A helical methionine sat in the middle of the site, amid nonpolar side chains bordered by polar and charged ones. It belonged to a GPP34 family phosphoprotein from Micrococcales, the target of a 74-residue minibinder.

Target sequence: MAIDDNARIQHAGARNAGGSPSQTATRLLIILDVLGDPITAPPQGLDAVSKVASLTRLEKLDFWLRNPDYLAGDLMTDYEDGLLTFDEVQPHLQRMLSGGAPSLHRYPMSRYLYGAYDRVDNALSILKTYGQIAHRRNGESGGKTRRDYFLLRSGRETLQKMRAGIPELRWYDEQAAAIMLLADAAQGARARRRQYMHPEYKDADHGSLIPPILDRVLVRADELGFALLDDTNKVATA

Starting binder: NKKKKLKKKIKKKAQKALKKNHPSSKDVFFYFIVIFFLIDLVENDEALDALEKLLKEENPSPKSILQKVKEFIP

Predicted starting complex, target first:
């Protein structure tokens, strides 16, 4: 098993960032379903039920969905800024930081944007091919393309059946609920700026893996008085 | 790497089996995405070998493929 990531990092950054296309497609369905904007007037010809307004926003929401240590840090920042209460943040930090998370959610993320972009595009292509999503150009015709990504009713129905058959998806639903608390989760550009405020991401070389920040996050949570650090957390992550 | 290649091979065989069983268009994607997702979660080499053997059987149903994959998820 090649756990030495250097050669794989240079090429497989995008693959490692999102896991397999099926896992990425599953996460994108959840993002669109839970974090997308509800639609009251569907676009012509689409039985659309929600939308997310750009690829950049999809990628940042997926970053938070896959990286609970970074999500926890951003929740604590919003708490310190007075945007969230202790009671709103506490249960999410306990869930994310107590060490019971399923293995399906954590993959190293490459800073190499071309690779990461390709993996999301592959999953989107699969979802589109099977009638689960659609996209439309947003804004001025023919300009730099901003695309709205729509979850179609068939995609919502598929996801409902997936949730019934895969209990592990509850982790993603709870992560999406935590992401929804963030004040700027709806803005792709703002989310990208916040990502760059983490020195581990900001200072990473192109093509290198983005390091986990769990240790720093645990110290910060303890300093802010969140209970998980004295955590008796269940029987050893049974 | 060997495991990753084996998972790709198993997914190709599963896709062929799903097409042979003619699931409705609504069910095709459901079985496709769920089976592929769960195959990615299988870590045991003996389980992967068992899945490959199942898929060599003539015409396994989508339901039987899904049940078998679920048996190997912790």
């Amino acid at each position: 098993m090649a756990i030495d990531d250097n050669a794989r990092i240079q090429h497989a950054g995008a693959r490692n960032a999102g896991g397999s296309p099926s896992q990425t497609a599953t996460r994108l369905l959840i993002i669109l379903d839970v974090l997308g904007d509800p639609i009251t007037a569907p676009p012509q010809g689409l039985d659309a039920v929600s939308k997310v307004a750009s690829l950049t926003r999809l990628e940042k929401l997926d970053f938070w969905l896959r990286n609970p240590d970074y999500l926890a840090g951003d929740l604590m920042t919003d708490y310190e800024d007075g945007l969230l209460t202790f009671d709103e943040v506490q249960p999410h930090l306990q869930r994310m930081l107590s060490g019971g998370a399923p293995s399906l959610h954590r993959y190293p993320m490459s800073r190499y944007l071309y690779g990461a972009y390709d993996r999301v595009d592959n999953a989107l292509s699969i979802l589109k091919t099977y009638g689960q999503i659609a996209h439309r150009r947003n804004g001025e015709s023919g300009g730099k393309t901003r695309r709205d990504y729509f979850l179609l009713r068939s995609g919502r129905e598929t996801l409902q059946k997936m949730r019934a058959g895969i209990p592990e998806l509850r982790w993603y639903d709870e992560q999406a609920a935590a992401i929804m608390l963030l004040a700027d989760a709806a803005q792709g550009a703002r989310a990208r700026r916040r990502q760059y405020m983490h020195p581990e991401y900001k200072d990473a070389d192109h093509g290198s893996l983005i390091p986990p920040i769990l240790d720093r996050v645990l110290v910060r949570a303890d300093e802010l008085g969140f209970a998980l650090l004295d955590d008796t957390n269940k029987v050893a992550t049974a | 790497n060997k495991k990753k290649k084996l998972k790709k091979k198993i997914k190709k065989k599963a896709q062929k089996a799903l097409k042979k069983n003619h699931p409705s268009s609504k069910d095709v994607f459901f079985y496709f995405i769920v089976i592929f997702f769960l195959i990615d979660l299988v870590e045991n080499d003996e389980a992967l070998d068992a899945l490959e053997k199942l898929l060599k059987e003539e015409n396994p149903s989508p339901k039987s493929i899904l049940q078998k994959v679920k048996e190997f998820i912790p």

Every structure and effect here was computed, and none was confirmed by experiment.

At the start, the binder's second helix laid F30, I33 and V34 against that methionine, M162. On one side, binder F29 and F32 met target Y130; on the other, binder F37 reached target I166 and L169. Binder D27 formed a salt bridge with target K161. Each step began from the best design so far, the parent, and all substitutions were in the binder.

The I33L/K63E variant looked like a worse binder than the parent in the prediction. Leucine touched target S22 and M162 just as isoleucine had, and position 63 in the fourth helix made no lasting contact either way. The pose shifted, but the contacts did not single out a cause.

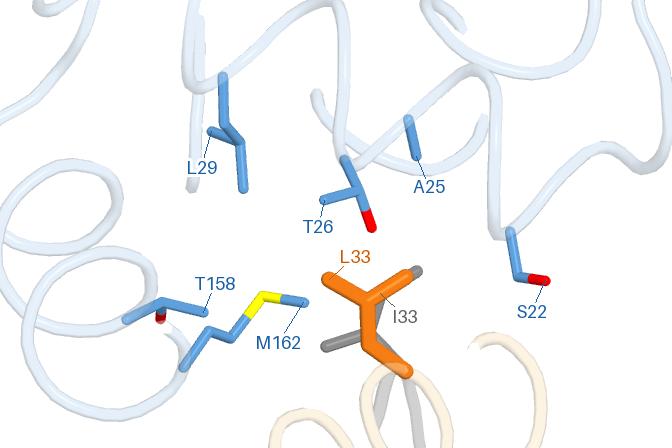
I33L near target S22 and M162, with the old side chain gray, the new one orange and target residues blue. Throughout, dashed lines are the polar contacts of just the one model drawn; the discussion ignores those that don't recur across predictions.

Once L41Y was made, the modelled interaction was severely undermined. L41, on the second helix, had only grazed target Q23 and L104, and with tyrosine there the binder could not be placed reliably. Perhaps the larger ring lacked room as this parent was seated.

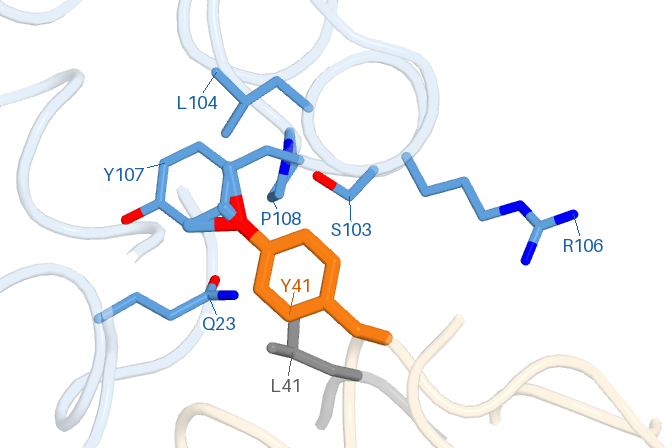
L41Y beside target Q23, L104 and P108.

The K70R variant was predicted to bind more tightly than the parent. From the fourth helix, lysine had hydrogen-bonded to the backbone of target G165, whereas arginine formed a salt bridge with target E168. Its longer reach and broad guanidinium group probably suited that carboxylate. K70R was carried forward.

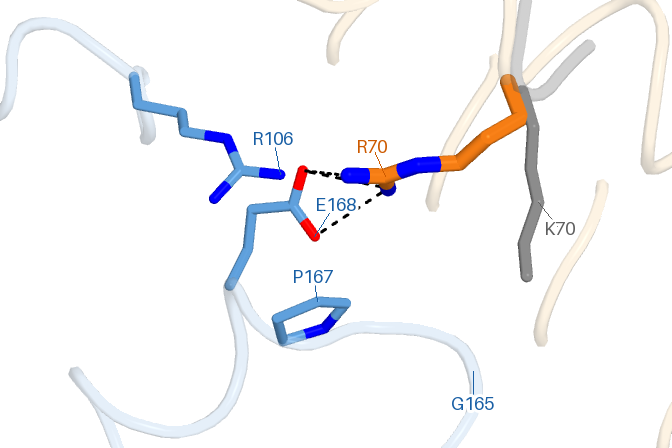
K70R with target G165 and E168.

L6V/I33L/F37Y/E71K was expected to weaken the complex greatly. Binder positions 6 and 71 had made no steady contact, but I33 had rested on target M162, and F37 among target T26, I166, L169 and Y172. No convincing pose remained. The two interface substitutions were the likelier culprits, though their effects could not be separated.

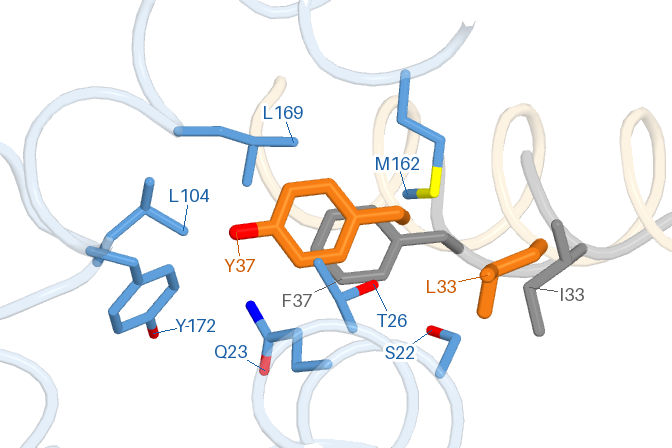
F37Y and I33L among target S22, T26, M162 and L169.

V34A/L41Y registered a predicted gain in affinity. Valine had packed against target I166, while alanine only brushed it and M162. Binder position 41 traded a contact with target P108 for packing and a hydrogen bond with target Q23, and binder F29 gained target I126. Since tyrosine alone had fared badly, the smaller residue at 34, the inherited R70 or both may have let the helix settle to accommodate it. Both substitutions joined the parent.

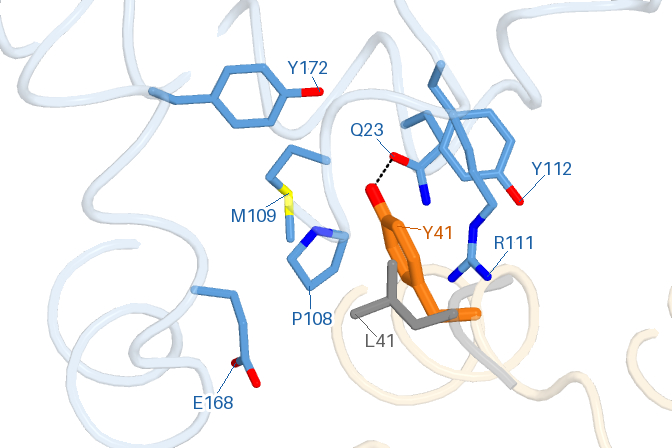
L41Y near target Q23, P108 and M109.

S25R looked neither better nor worse than the parent in the model. Neither serine nor arginine at this loop position held on to the target, so the extra charge apparently had little to act on. The parent kept its serine.

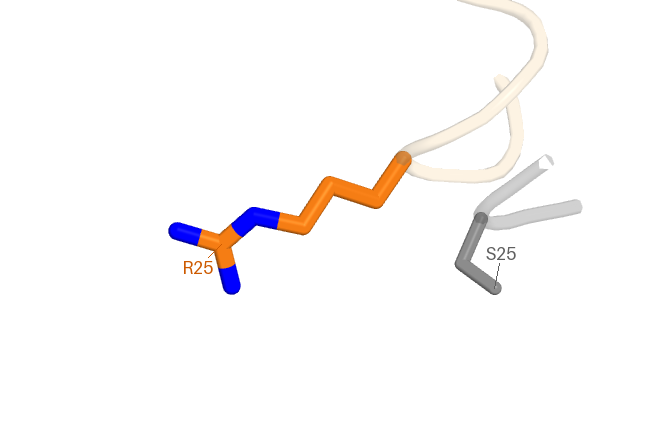
S25R, with no target residue near enough to draw.

With K4L/F36E/E43I/I73A in place, the computed interaction was much weaker. Binder E36 hydrogen-bonded to target S22, which phenylalanine had hardly touched; position 4 still skimmed target A17, and 43 and 73 stayed clear. Elsewhere, binder V42 gained target E168, but binder F37 lost its backbone hydrogen bond to target Q23. That loss, or the cost of stripping water from glutamate, may have outweighed the new contacts.

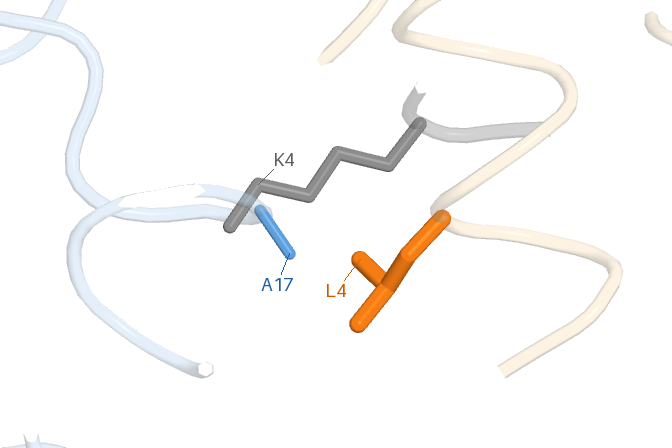
K4L beside target A17.

The complex with F29Y/I33K/E43R/P74N was predicted to be far looser than the parent's. Binder F29 had nestled among target I126, L127, Y130, Q132 and T158, and I33 against target M162, while the two loop positions had offered little contact. The variant found no dependable pose. A lysine charge against methionine was a plausible cause, although this step did not isolate it.

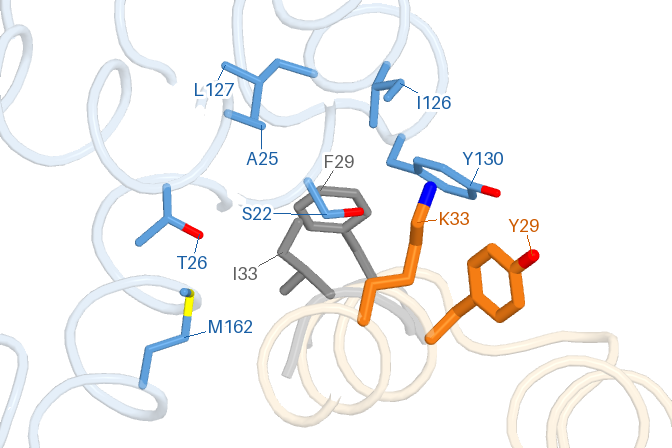
F29Y and I33K with target I126, L127, Y130 and M162.

S25R/K26N was expected to weaken the complex. Binder R25 now lay on target Y130 and hydrogen-bonded to the T129 backbone. Binder N26 bonded to target Q132 and T158, where lysine had merely grazed target K161. However, binder F29 lost target I126, so the polar gains may have come at the expense of nonpolar packing. As S25R alone had been neutral, suspicion fell on K26N in this setting, or on the pairing.

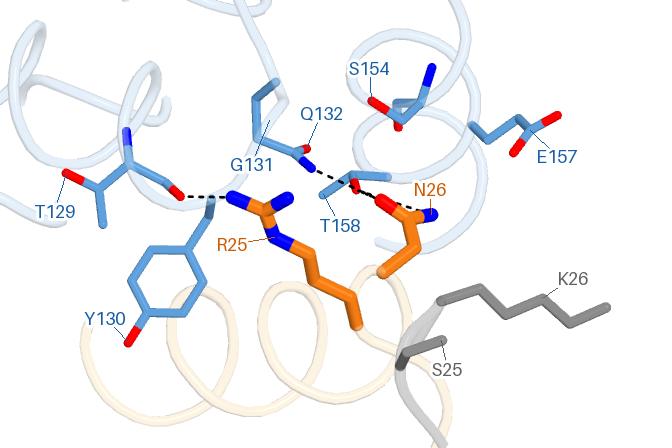
K26N and S25R near target T129, Y130, Q132 and T158.

For K11Y/I33L, the prediction pointed to a loss of affinity. Position 11 in the first helix gave up a faint contact with target S20, while binder L33 kept target S22 and M162. This echoed the first step, but leucine again had a companion substitution, and the contacts explained little.

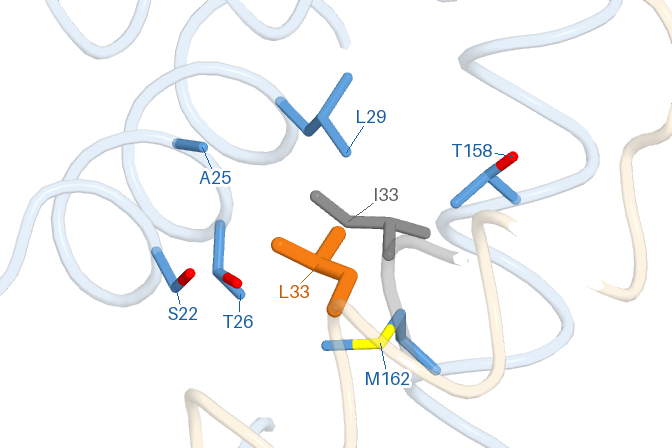
I33L beside target S22, T26 and M162.

The modelled F30E variant looked like a far worse binder than the parent. The ring had covered target K161 and M162, and glutamate left the binder without a trustworthy placement. Although a lysine was nearby, this spot seemed to need nonpolar surface against the methionine and the lysine's aliphatic stem.

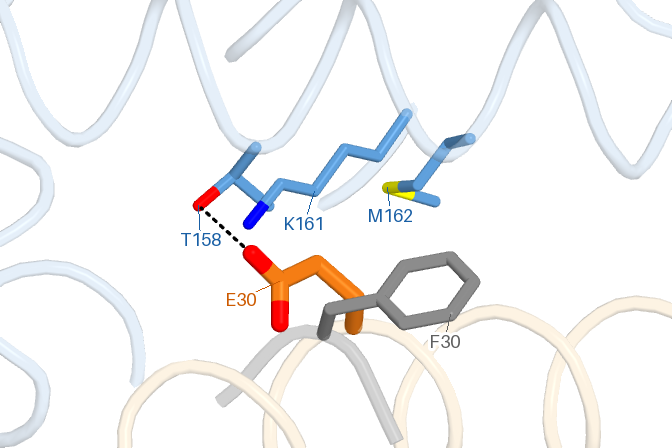
F30E with target T158, K161 and M162.

Once F32H/E43R was introduced, the predicted interaction deteriorated sharply. Binder position 32 left target Y130 for N6 and I9 near the target's amino terminus, binder R43 brushed target S103 and L104, and binder F29 lost target I126. The change of partners suggested a rearranged interface, possibly because polar histidine made a poorer cover for Y130.

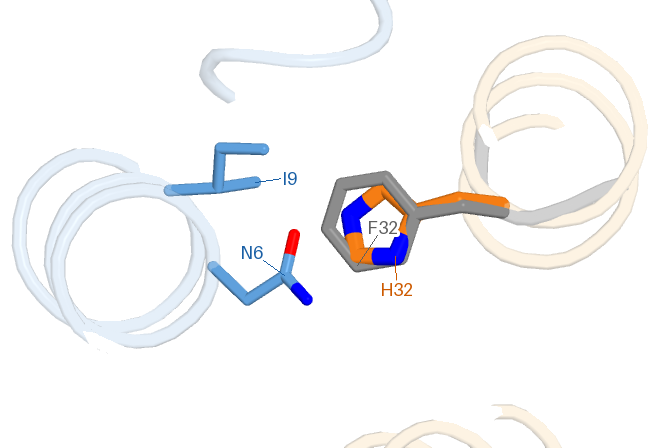
F32H near target N6 and I9, with the old binder laid onto the new pose.

The F37H variant was computed to bind far less tightly than the parent. Phenylalanine had filled the space among target Q23, T26, I166 and L169, with a backbone hydrogen bond to Q23. Histidine yielded no reliable complex, presumably because its smaller, polar ring matched this largely nonpolar pocket poorly.

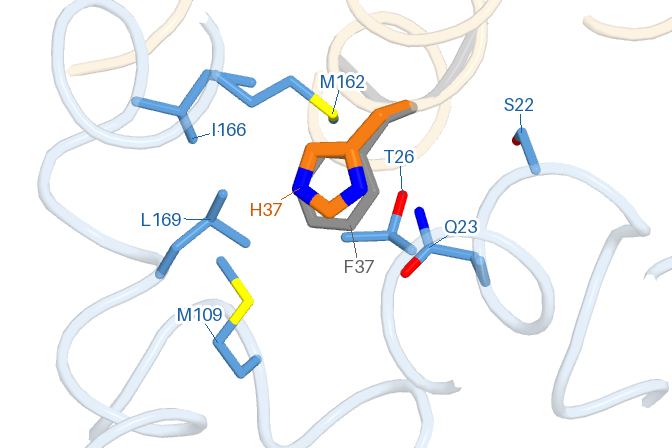
F37H among target Q23, T26, I166 and L169, with the variant laid onto the earlier design's pose.

D40H was expected to weaken the complex substantially. Aspartate, on the second helix, had hydrogen-bonded to target S20 and Q23. Histidine still leaned on Q23 but bonded to the target's A17 backbone instead. A compact carboxylate able to accept bonds from both donors seemed the better fit.

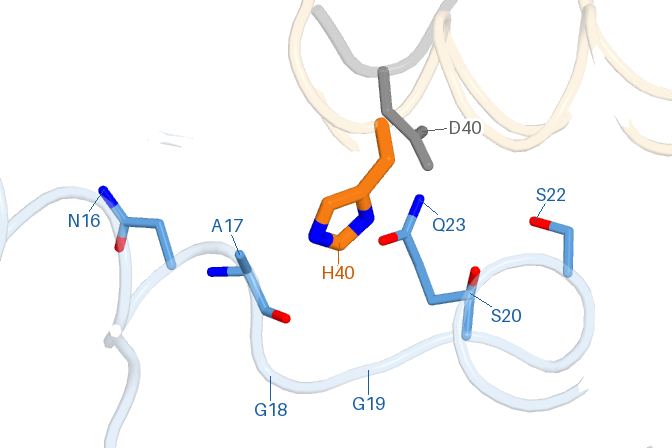
D40H with target A17, S20 and Q23.

F29Y/I33M/A34H/F37Y came with a large predicted loss of affinity. These positions had faced the target's nonpolar stretch from I126 across M162 to L169, and no credible pose survived their replacement. Added hydroxyls and bulk probably fitted that surface badly, but no single substitution could be blamed.

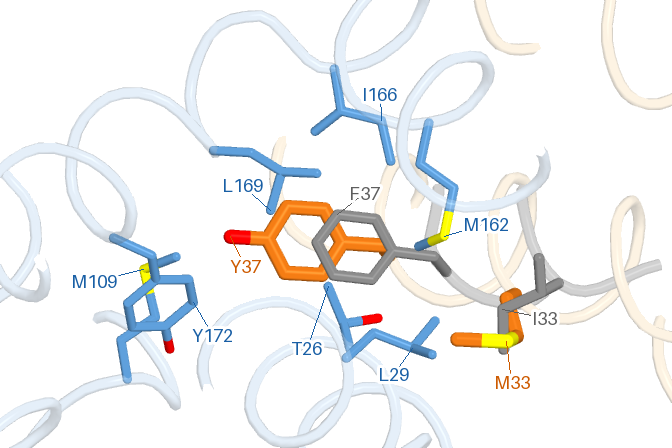
F37Y and I33M near target T26, M162, I166 and L169.

R70H looked like a much poorer binder than the parent in the prediction. In this parent, arginine only grazed target G165. Histidine hydrogen-bonded to target E168, yet binder F37 and D40 both lost their hydrogen bonds to target Q23. Engaging E168 with a shorter side chain may have drawn the second helix out of position.

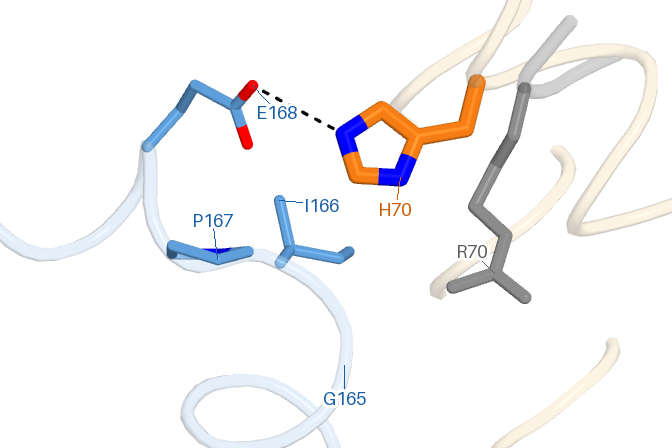
R70H beside target G165 and E168.

Once K26N/V28F/F32L/I33L was made, the modelled interaction was strengthened. In place of lysine's faint touch on target K161, binder N26 hydrogen-bonded to target Q132, T158 and the S154 backbone. Binder F28 reached target Y130, which valine had not, while L32 stayed on that ring and L33 kept target S22 and M162. K26N and I33L had both appeared in losing variants, so the new packing around Y130 may have changed their setting, but the credit belonged to the set. All four were kept.

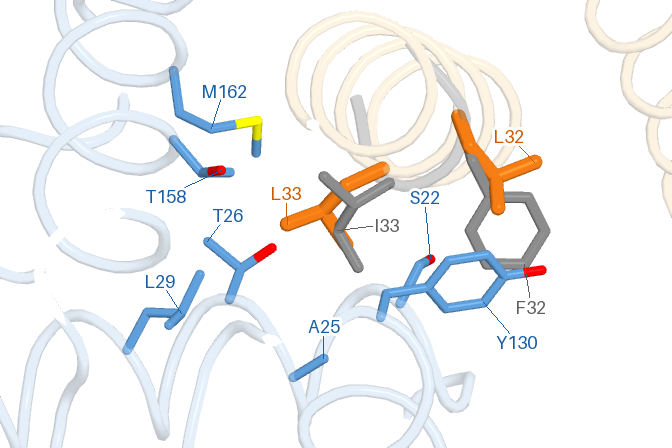
I33L and F32L with target S22, Y130 and M162.

The S25R/S64E variant was predicted to bind about as tightly as the parent. Unlike serine, binder R25 reached target Y130 and the T129 backbone, but binder N26 lost its packing against target S154, and position 64 stayed out of contact. Gain and loss may have cancelled, and the parent was retained.

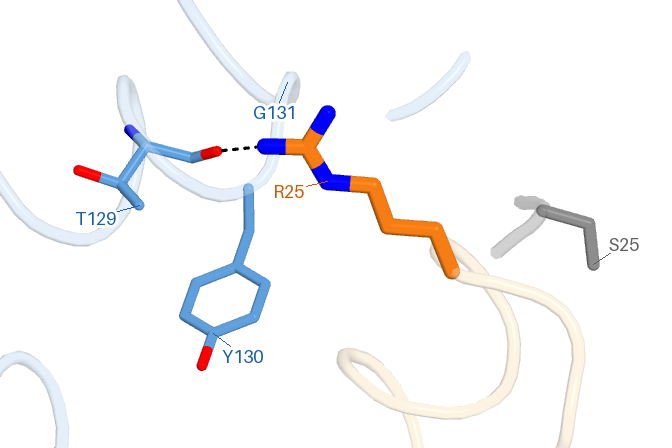
S25R near target T129, Y130 and G131.

The best design overall carried K26N/V28F/F32L/I33L/V34A/L41Y/K70R. It had a confidently modelled interface and was predicted to bind far better than the start.

Final binder: NKKKKLKKKIKKKAQKALKKNHPSSNDFFFYLLAIFFLIDYVENDEALDALEKLLKEENPSPKSILQKVREFIP

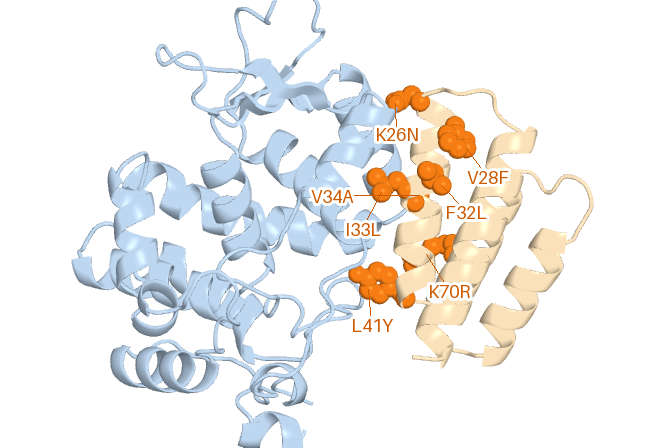
The whole final complex, with the target pale blue, the binder pale orange and side chains that differ from the start as orange spheres.

For this target, the predictions favored a helix with a nonpolar face: binder F29 against target I126, L127 and Y130, binder F30 and an aliphatic residue at 33 against target M162, and binder F37 against target I166 and L169. Binder F28 and L32 covered target Y130 as part of a set with N26 and L33, and Y41 was favored only alongside a small A34 and R70.

Around that face, they favored matched polar partners: binder N26 with target Q132 and T158, D27 with target K161, D40 with target S20 and Q23, Y41 with target Q23, and R70 with target E168. They disfavored charge or polarity in the nonpolar face, most clearly at 30 and 37, along with histidine at 40 or 70 and new peripheral hydrogen bonds that came at the cost of F29's packing or the bonds to target Q23.